Changing an antibody Fv against peptidase B, residue by residue

The target is peptidase B from Enterobacterales, possibly just one domain of it. The site combines a hydrophobic strand surface (Met6, Leu25, Thr27, Ile32), helical residues including Arg18, Trp19, Lys51 and Gln55, and adjoining loops.

Target: MTTETMQITLSHQPADARWGEKALLSTNNDGITIHLTGNGKLGAIQRAARKIDGQGIRQVTLAGEGWGLEQSWAFWQGFRGPKGQRSVEWPQLSADDRQELDRRLKIVDWVRDTINMPAEDLGPEQLRPAPLT

Starting Fv: VH: EVQLVESGGGLVKPGGSLKLSCAASGFTIINQNMSWVRQTPEKRLELVAHIGYNGDSTYYPDTVKGRFTISRDNAKNTLYLQMSSLKSEDTAMYYCTRSDFLMFTPDYWGQGTTLTVSS VL: DIVMTQSHKFMSTSVGDRVSITCKASQDIEVDLAWYQQRPGQSPKLLIYSASVRHTGVPDRFTGSGSGTDFTFTISSVQAEDLAVYYCQQSEDEAYTFGGGTKLEIK

Predicted structure:
């Protein structure tokens, strides 16, 4: 296991010409950029996350500007797979938004996803990280 | 200059096994999506094996699943295709291909190596 | 699997003509579509990706268009060296598939 997760950022600018200016995704030394230049930006995030999952990437950080509740949820819907563990380092969300995200994660995912959440992010009663093993 | 050079093709009887190699030069296969694509005598192109950029993800169509295994050796900059339980319908030209990270569009193709499965 | 259909197996044309080759996907693939040229005795060569973006070094006479399920590849002024089989390929994910090919014959 390397020391870093894959950094995923959002941009409203087109990708470099190498990728095509309508390209959904591009890469640089810092990670992967999702380019939100068309209509249906939440759908674009979901499609991007599915492609990222298809590469075999299992650990990501949602970094930079633009990651609100709905954007983070759209990413998860594309990134979650039928099997195997996924790890997402969520952006800084308001307490209300983080609580709502956690509710959504529990409703649609029967796998234990609590290992991706720091204990202080779970309202007044903190959940412990996954068992040490 | 980017080059992919396949080797290891030949004539094999049904039920036999063969291992193909693809030597890459001009780039490193680390962080690249690599695939084997075959072209049948009828000139149809078929993906037969895909390995993701770090080796954690593989894909095989049902026609070869369980019989073919793609692997890579990053230190040797070489891609492999181990084939077993070969059938006459596996007769084809086998191409090694490369796609950029996050891309599923083979942008470089080797010259190919021919497999003939015949009794 | 996503089935890619090229309805014309053969097309005949003359140098200088405009020719278009079509490709249909069995489901919506947005713009995840590539076109390849395979000249006699050669391996396939990527010409167009993302439905309309020319790969490096590809002449301007080659263009691609379309989205969703219907795609078109056009050669605006055919040259003698364009004698080849042209394949479309859906690039949605690692389980990518090719069309059956369209052989362009030059008179």
């Amino acid at each position: 296991m390397t020391t870093e997760t894959m950094q995923i950022t959002l941009s409203h600018q087109p990708a470099d010409a190498r990728w095509g200016e309508k390209a959904l995704l591009s890469t640089n030394n810092d990670g992967i950029t999702i380019h939100l230049t068309g209509n249906g930006k939440l759908g674009a995030i979901q499609r991007a996350a599915r492609k990222i999952d298809g590469q075999g990437i299992r650990q990501v950080t949602l970094a930079g500007e633009g990651w609100g509740l709905e954007q983070s949820w759209a990413f998860w819907q594309g990134f979650r797979g039928p099997k195997g563990q996924r790890s997402v380092e969520w952006p800084q969300l308001s307490a209300d938004d983080r609580q709502e995200l956690d509710r959504r994660l529990k409703i649609v995912d029967w796998v234990r996803d609590t290992i991706n959440m720091p204990a202080e992010d779970l309202g007044p009663e903190q959940l412990r990280p996954a068992p040490l093993t | 200059e980017v080059q992919l050079v396949e080797s290891g093709g030949g004539l094999v009887k049904p039920g036999g096994s063969l291992k193909l190699s693809c030597a890459a030069s001009g780039f490193t296969i680390i962080n690249q999506n690599m695939s084997w694509v075959r072209q049948t005598p009828e000139k149809r192109l078929e993906l037969v094996a895909h390995i993701g950029y770090n080796g954690d993800s593989t894909y095989y169509p049902d026609t070869v699943k369980g019989r073919f295994t793609i692997s890579r050796d990053n230190a040797k900059n070489t891609l492999y295709l181990q084939m077993s339980s070969l059938k006459s319908e596996d007769t084809a030209m086998y191409y090694c291909t490369r796609s950029d990270f996050l891309m599923f569009t083979p942008d470089y193709w080797g010259q190919g190596t021919t497999l003939t499965v015949s009794s | 699997d996503i089935v890619m259909t090229q309805s014309h197996k053969f097309m005949s044309t003359s140098v200088g003509d405009r020719v278009s080759i079509t490709c249909k996907a069995s489901q919506d693939i947005e713009v995840d579509l590539a076109w390849y040229q395979q000249r006699p005795g050669q391996s396939p060569k990527l010409l167009i990706y993302s439905a309309s973006v020319r790969h490096t070094g590809v002449p301007d006479r080659f263009t691609g268009s379309g989205s969703g399920t219907d795609f078109t590849f056009t050669i605006s002024s055919v040259q003698a060296e364009d004698l080849a089989v042209y394949y479309c390929q859906q690039s949605e994910d690692e389980a990518y598939t090719f069309g059956g090919g369209t052989k362009l014959e030059i008179k």

Numbering is sequential along each chain. Antibody residues are labelled heavy or light, and all others belong to the target. Every structure and outcome here is a model's prediction, plausible but never checked by experiment. Each trial is compared with the baseline, the best design up to that point.

The first trial changes heavy tyrosine 53 to phenylalanine, in CDR-H2, for a predicted loss. Tyrosine lies against Gln55 and Ile57, whereas the variant cannot be placed reliably. Only a hydroxyl is removed, and the packing contacts do not explain why it matters.

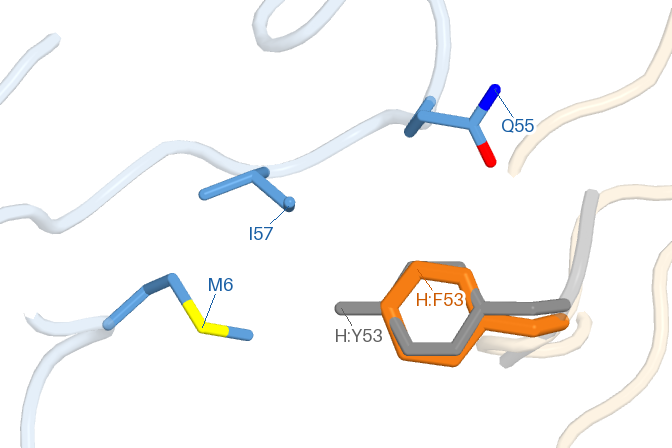
Heavy tyrosine 53 to phenylalanine, overlaid on the earlier pose near Met6, Gln55 and Ile57, with the old side chain gray, the new one orange and target residues blue. Here and below, any dashes link polar atoms that lie close in one sampled model; only those that persist from model to model count as bonds in the text.

Changing heavy asparagine 54 to proline brings a predicted gain and becomes the baseline. Asparagine only grazes Gln55, and proline lightly brushes Gln55, Gly56 and Ile57. Heavy Tyr53 trades its packing for a hydrogen bond from its backbone to Gln55, heavy Leu102 shifts from Thr27 to Ile52, and the light Ser91 backbone bonds to Lys51. Proline restricts backbone motion, so it may help by setting the shape of CDR-H2.

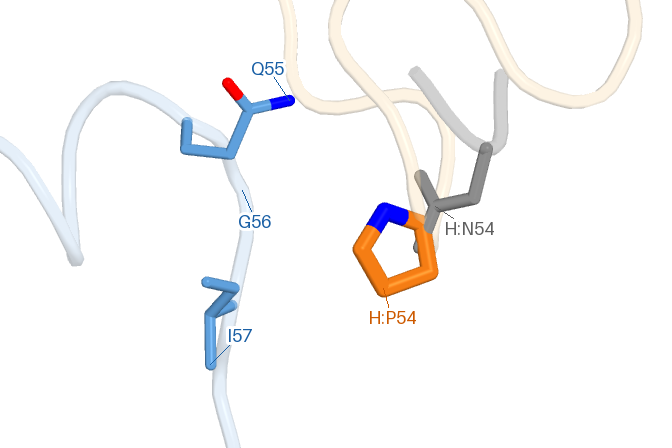
Heavy asparagine 54 to proline, with Gln55, Gly56 and Ile57.

Next, heavy phenylalanine 104 to leucine, in CDR-H3, gives a large predicted loss. The ring rests on the helix at Gly54 and Gln55, and with leucine there is no dependable pose. Glycine leaves the helix surface exposed, which a flat ring probably covers better than a branched chain.

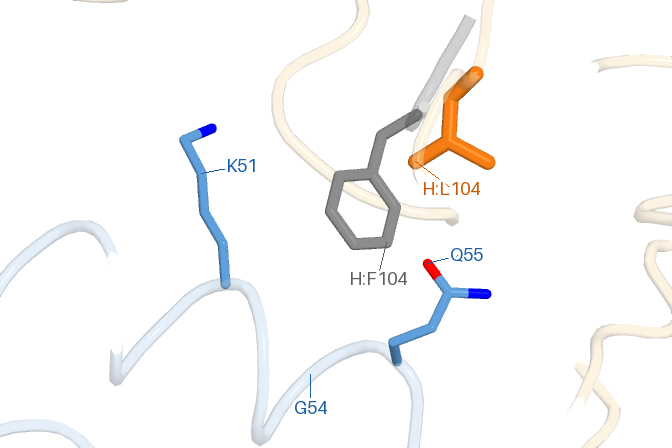
Heavy phenylalanine 104 to leucine, with Lys51, Gly54 and Gln55.

Light tyrosine 49 to threonine, in the framework, makes no appreciable predicted difference, so tyrosine stays. Its hydrogen bond to the Arg18 backbone disappears and the shorter threonine finds no lasting partner, while light Glu30 picks up packing on Arg47. The bond appears dispensable.

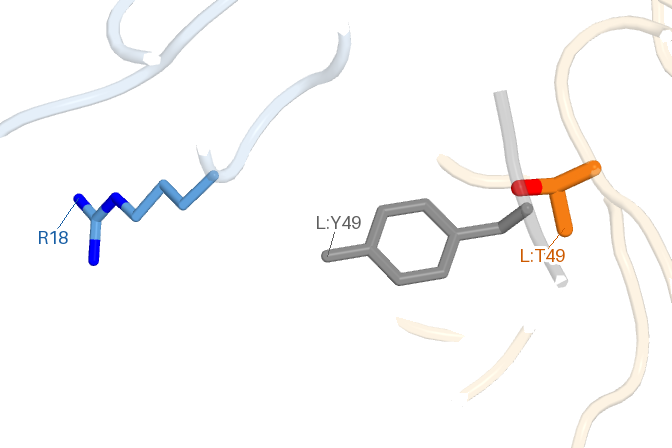
Light tyrosine 49 to threonine, with Arg18.

With heavy asparagine 33 to glutamine, in CDR-H1, there is a predicted gain, and the change joins the baseline. Both amides hydrogen-bond to Gln55, but glutamine, one methylene longer, also packs against it. The backbones of heavy Gly55 and target Gly56 now bond too, and light Glu30 packs on Arg47. The extra reach plausibly gives a closer fit while preserving the polar pairing.

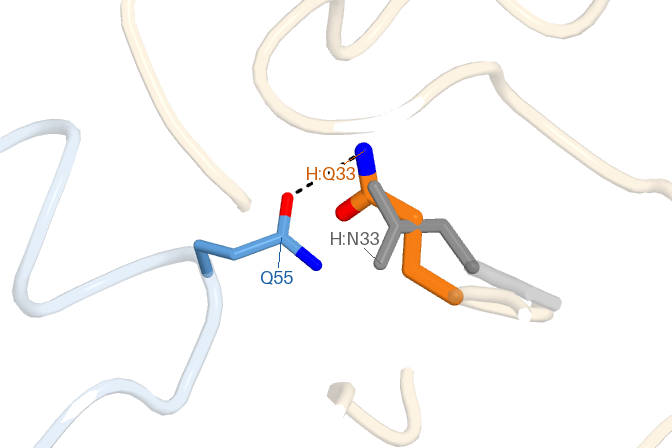
Heavy asparagine 33 to glutamine, with Gln55.

Light aspartate 32 to glycine, in CDR-L1, comes out as a predicted loss. Aspartate forms a salt bridge with Lys51, and glycine keeps no stable contact. Light Glu92 takes up a bridge to that lysine, but apparently cannot compensate.

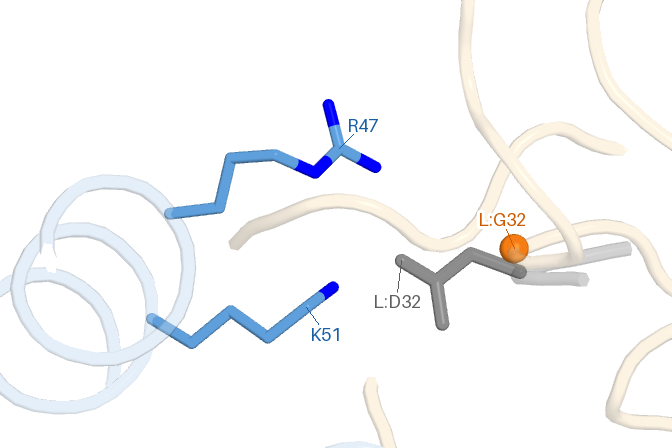
Light aspartate 32 to glycine, with Arg47 and Lys51.

A large predicted loss follows from heavy phenylalanine 104 to glutamate. In this baseline the ring covers Lys51, Gly54 and Gln55, while the variant has no trustworthy placement. An acid near lysine may look attractive, but it likely sacrifices the ring's packing and puts a charge where water is scarce.

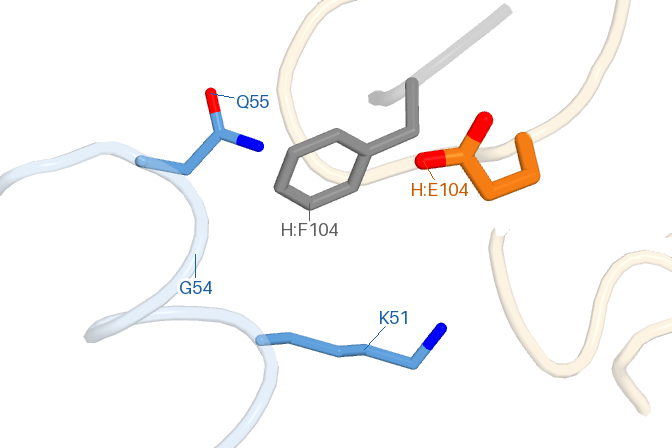
Heavy phenylalanine 104 to glutamate, with Lys51, Gly54 and Gln55.

Heavy leucine 102 to serine, in CDR-H3, produces a large predicted loss. Leucine nestles among Leu25, Ile32, Ile52 and Gln55, with its backbone hydrogen-bonded to Gln55. The serine variant finds no convincing pose, presumably because a small polar group leaves this greasy pocket unfilled.

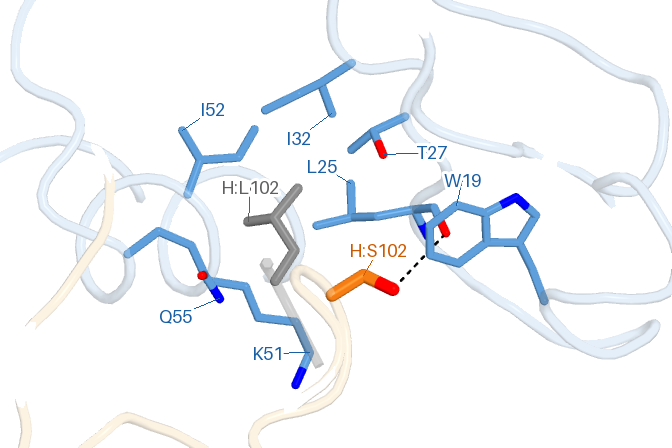
Heavy leucine 102 to serine, with pocket residues including Leu25, Ile32, Ile52 and Gln55.

Changing heavy leucine 102 to phenylalanine also means a large predicted loss. No reliable arrangement replaces leucine's fit against Leu25, Ile32 and Ile52. Hydrophobicity alone seems insufficient, and the rigid ring may be too bulky.

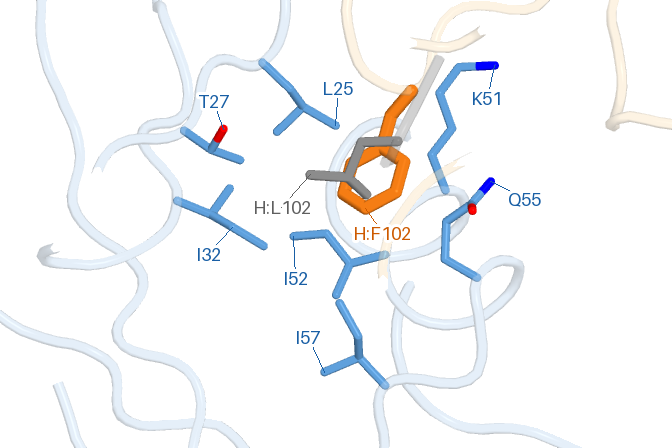
Heavy leucine 102 to phenylalanine, with residues including Leu25, Ile32, Ile52 and Gln55.

For heavy phenylalanine 101 to isoleucine, the result is a large predicted loss. This CDR-H3 ring spans Met6, Thr27, Ile32, Gln55 and Ile57, and without it the pose is uncertain. Isoleucine is nonpolar but smaller and branched near the backbone, so it probably cannot cover so broad a patch.

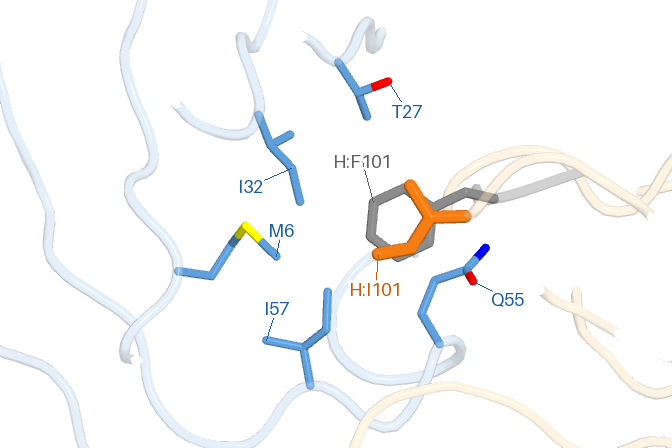
Heavy phenylalanine 101 to isoleucine, with Met6, Thr27, Ile32, Gln55 and Ile57.

Heavy proline 54 to leucine leads to a predicted loss. Proline by now packs on Ile57. Leucine touches both Gly56 and Ile57 and makes a backbone-to-backbone bond with Gln55. However, heavy Tyr53 swaps its backbone bond to Gln55 for packing, heavy Gly55 loses its bond to Gly56, and heavy Phe104 leaves Gly54. Richer local contact seems to cost the neighbors their fit, consistent with proline shaping the loop.

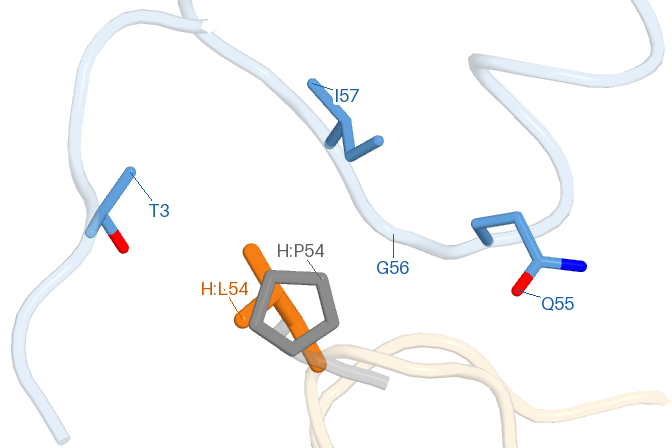
Heavy proline 54 to leucine, with Thr3, Gln55, Gly56 and Ile57.

Taking heavy phenylalanine 101 to serine causes a large predicted loss. The variant cannot be confidently positioned, and serine has little to offer the Met6, Ile32 and Ile57 surface that the ring covers. As with isoleucine, missing breadth is a likely cause.

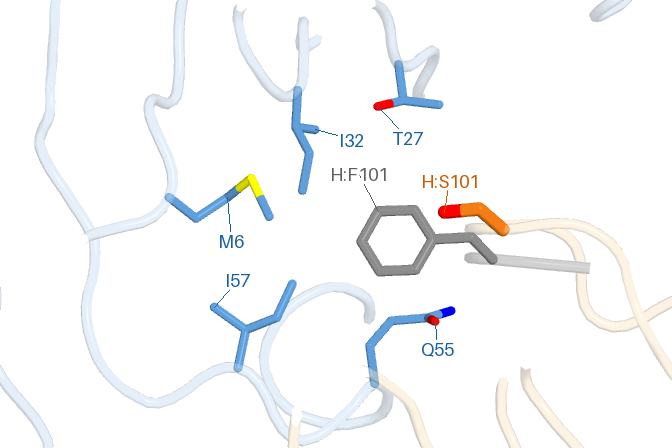
Heavy phenylalanine 101 to serine, with Met6, Thr27, Ile32, Gln55 and Ile57.

Heavy leucine 102 to alanine registers a large predicted loss, again without a dependable pose. A methyl group is unlikely to reach Leu25, Ile32 and Ile52 as leucine does, which suggests that serine's problem goes beyond polarity.

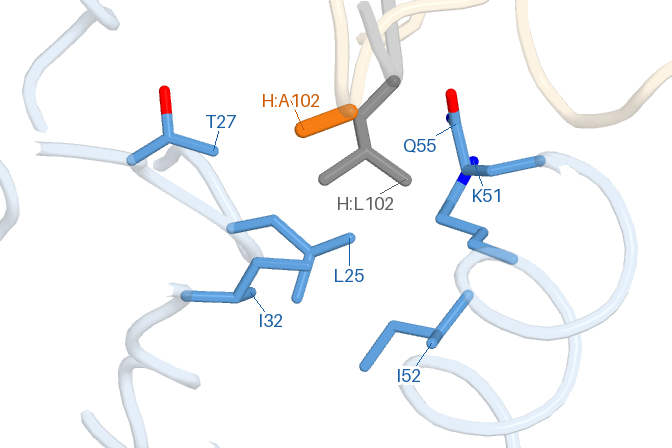
Heavy leucine 102 to alanine, with residues including Leu25, Ile32, Ile52 and Gln55.

The trial of heavy leucine 102 to tyrosine ends in a large predicted loss. Leucine's pocket contacts give way to an uncertain placement. With both smaller and aromatic replacements faring badly, the pocket appears selective for size and shape.

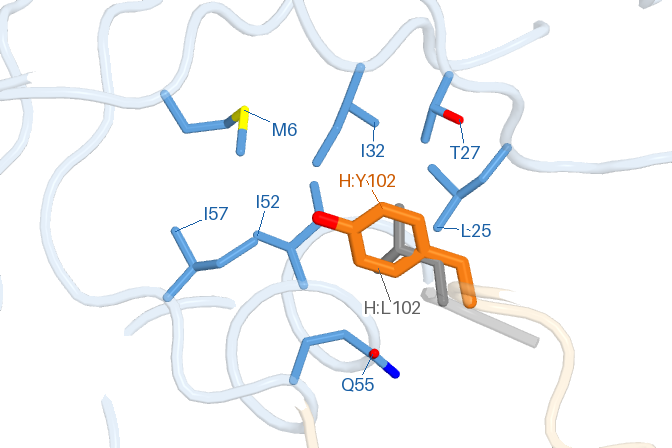
Heavy leucine 102 to tyrosine, with residues including Leu25, Ile32, Ile52 and Ile57.

Heavy phenylalanine 104 to methionine yields a large predicted loss. Although flexible and hydrophobic, methionine supports no credible pose over Lys51, Gly54 and Gln55. Like leucine and glutamate, it lacks the flat face that this stretch of helix seems to prefer.

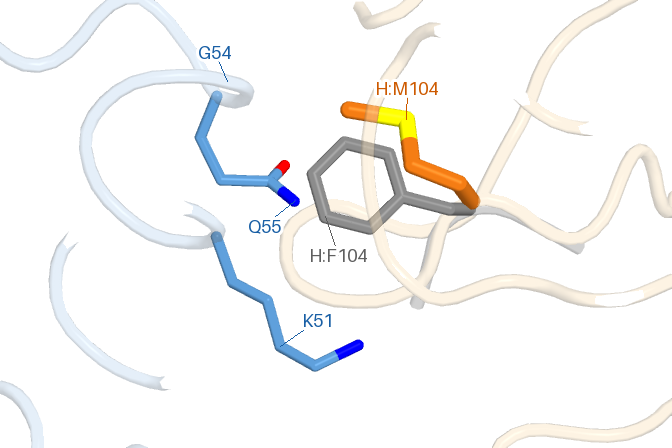
Heavy phenylalanine 104 to methionine, with Lys51, Gly54 and Gln55.

Changing heavy glycine 55 to aspartate, in CDR-H2, gives a predicted gain and is kept. The backbone bond to Gly56 survives, and the new side chain packs against Gly56 and Arg58 and forms a salt bridge with the arginine. The benefit probably comes from adding a complementary charge while retaining the backbone pairing.

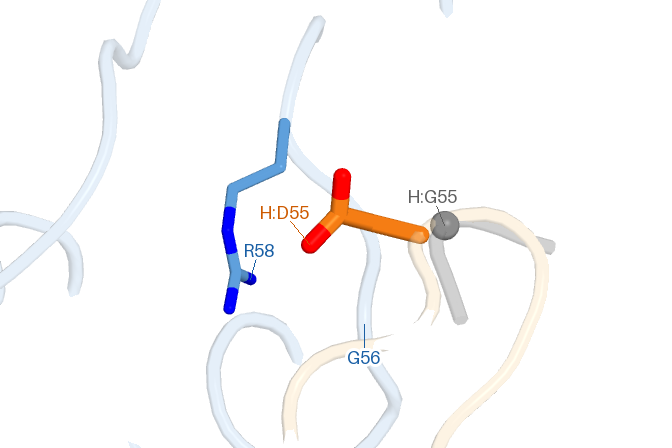
Heavy glycine 55 to aspartate, with Gly56 and Arg58.

That design is the best overall, a large predicted gain over the start with a confidently modelled interface. It carries heavy Gln33, Pro54 and Asp55, and its light chain is unchanged.

Final Fv: VH: EVQLVESGGGLVKPGGSLKLSCAASGFTIINQQMSWVRQTPEKRLELVAHIGYPDDSTYYPDTVKGRFTISRDNAKNTLYLQMSSLKSEDTAMYYCTRSDFLMFTPDYWGQGTTLTVSS VL: DIVMTQSHKFMSTSVGDRVSITCKASQDIEVDLAWYQQRPGQSPKLLIYSASVRHTGVPDRFTGSGSGTDFTFTISSVQAEDLAVYYCQQSEDEAYTFGGGTKLEIK

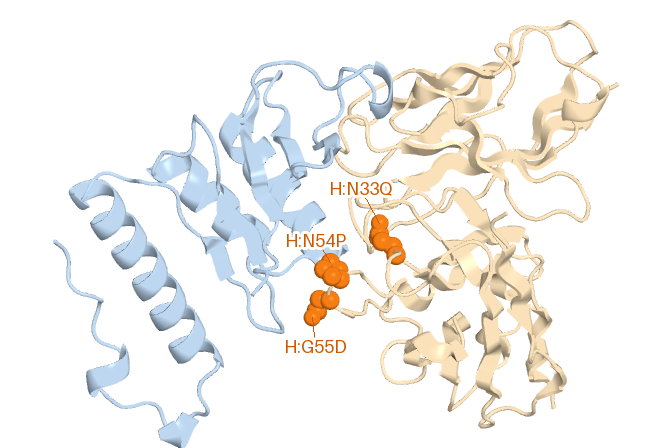
The final complex, with the target pale blue, the antibody pale orange and the side chains that differ from the start as orange spheres.

For this target, the predictions favor a closely fitted hydrophobic core in CDR-H3: heavy Phe101 across the Met6, Ile32 and Ile57 patch, heavy Leu102 in the Leu25, Ile32 and Ile52 pocket, and heavy Phe104 over Gly54. All of them touch Gln55. Around that core they favor heavy Gln33 reaching Gln55, tyrosine at heavy 53, proline at heavy 54, and acids facing basic residues, with heavy Asp55 at Arg58 and light Asp32 at Lys51. Light Glu30 also pairs with Arg47, and light Asp93 and Glu94 with Arg50, though no trial tests them. Light 49 tolerates threonine.

The predictions argue against replacing either core ring with an aliphatic or polar side chain, shrinking heavy Leu102 or making it aromatic, removing the acid at light 32, or exchanging the CDR-H2 proline for leucine's extra contacts.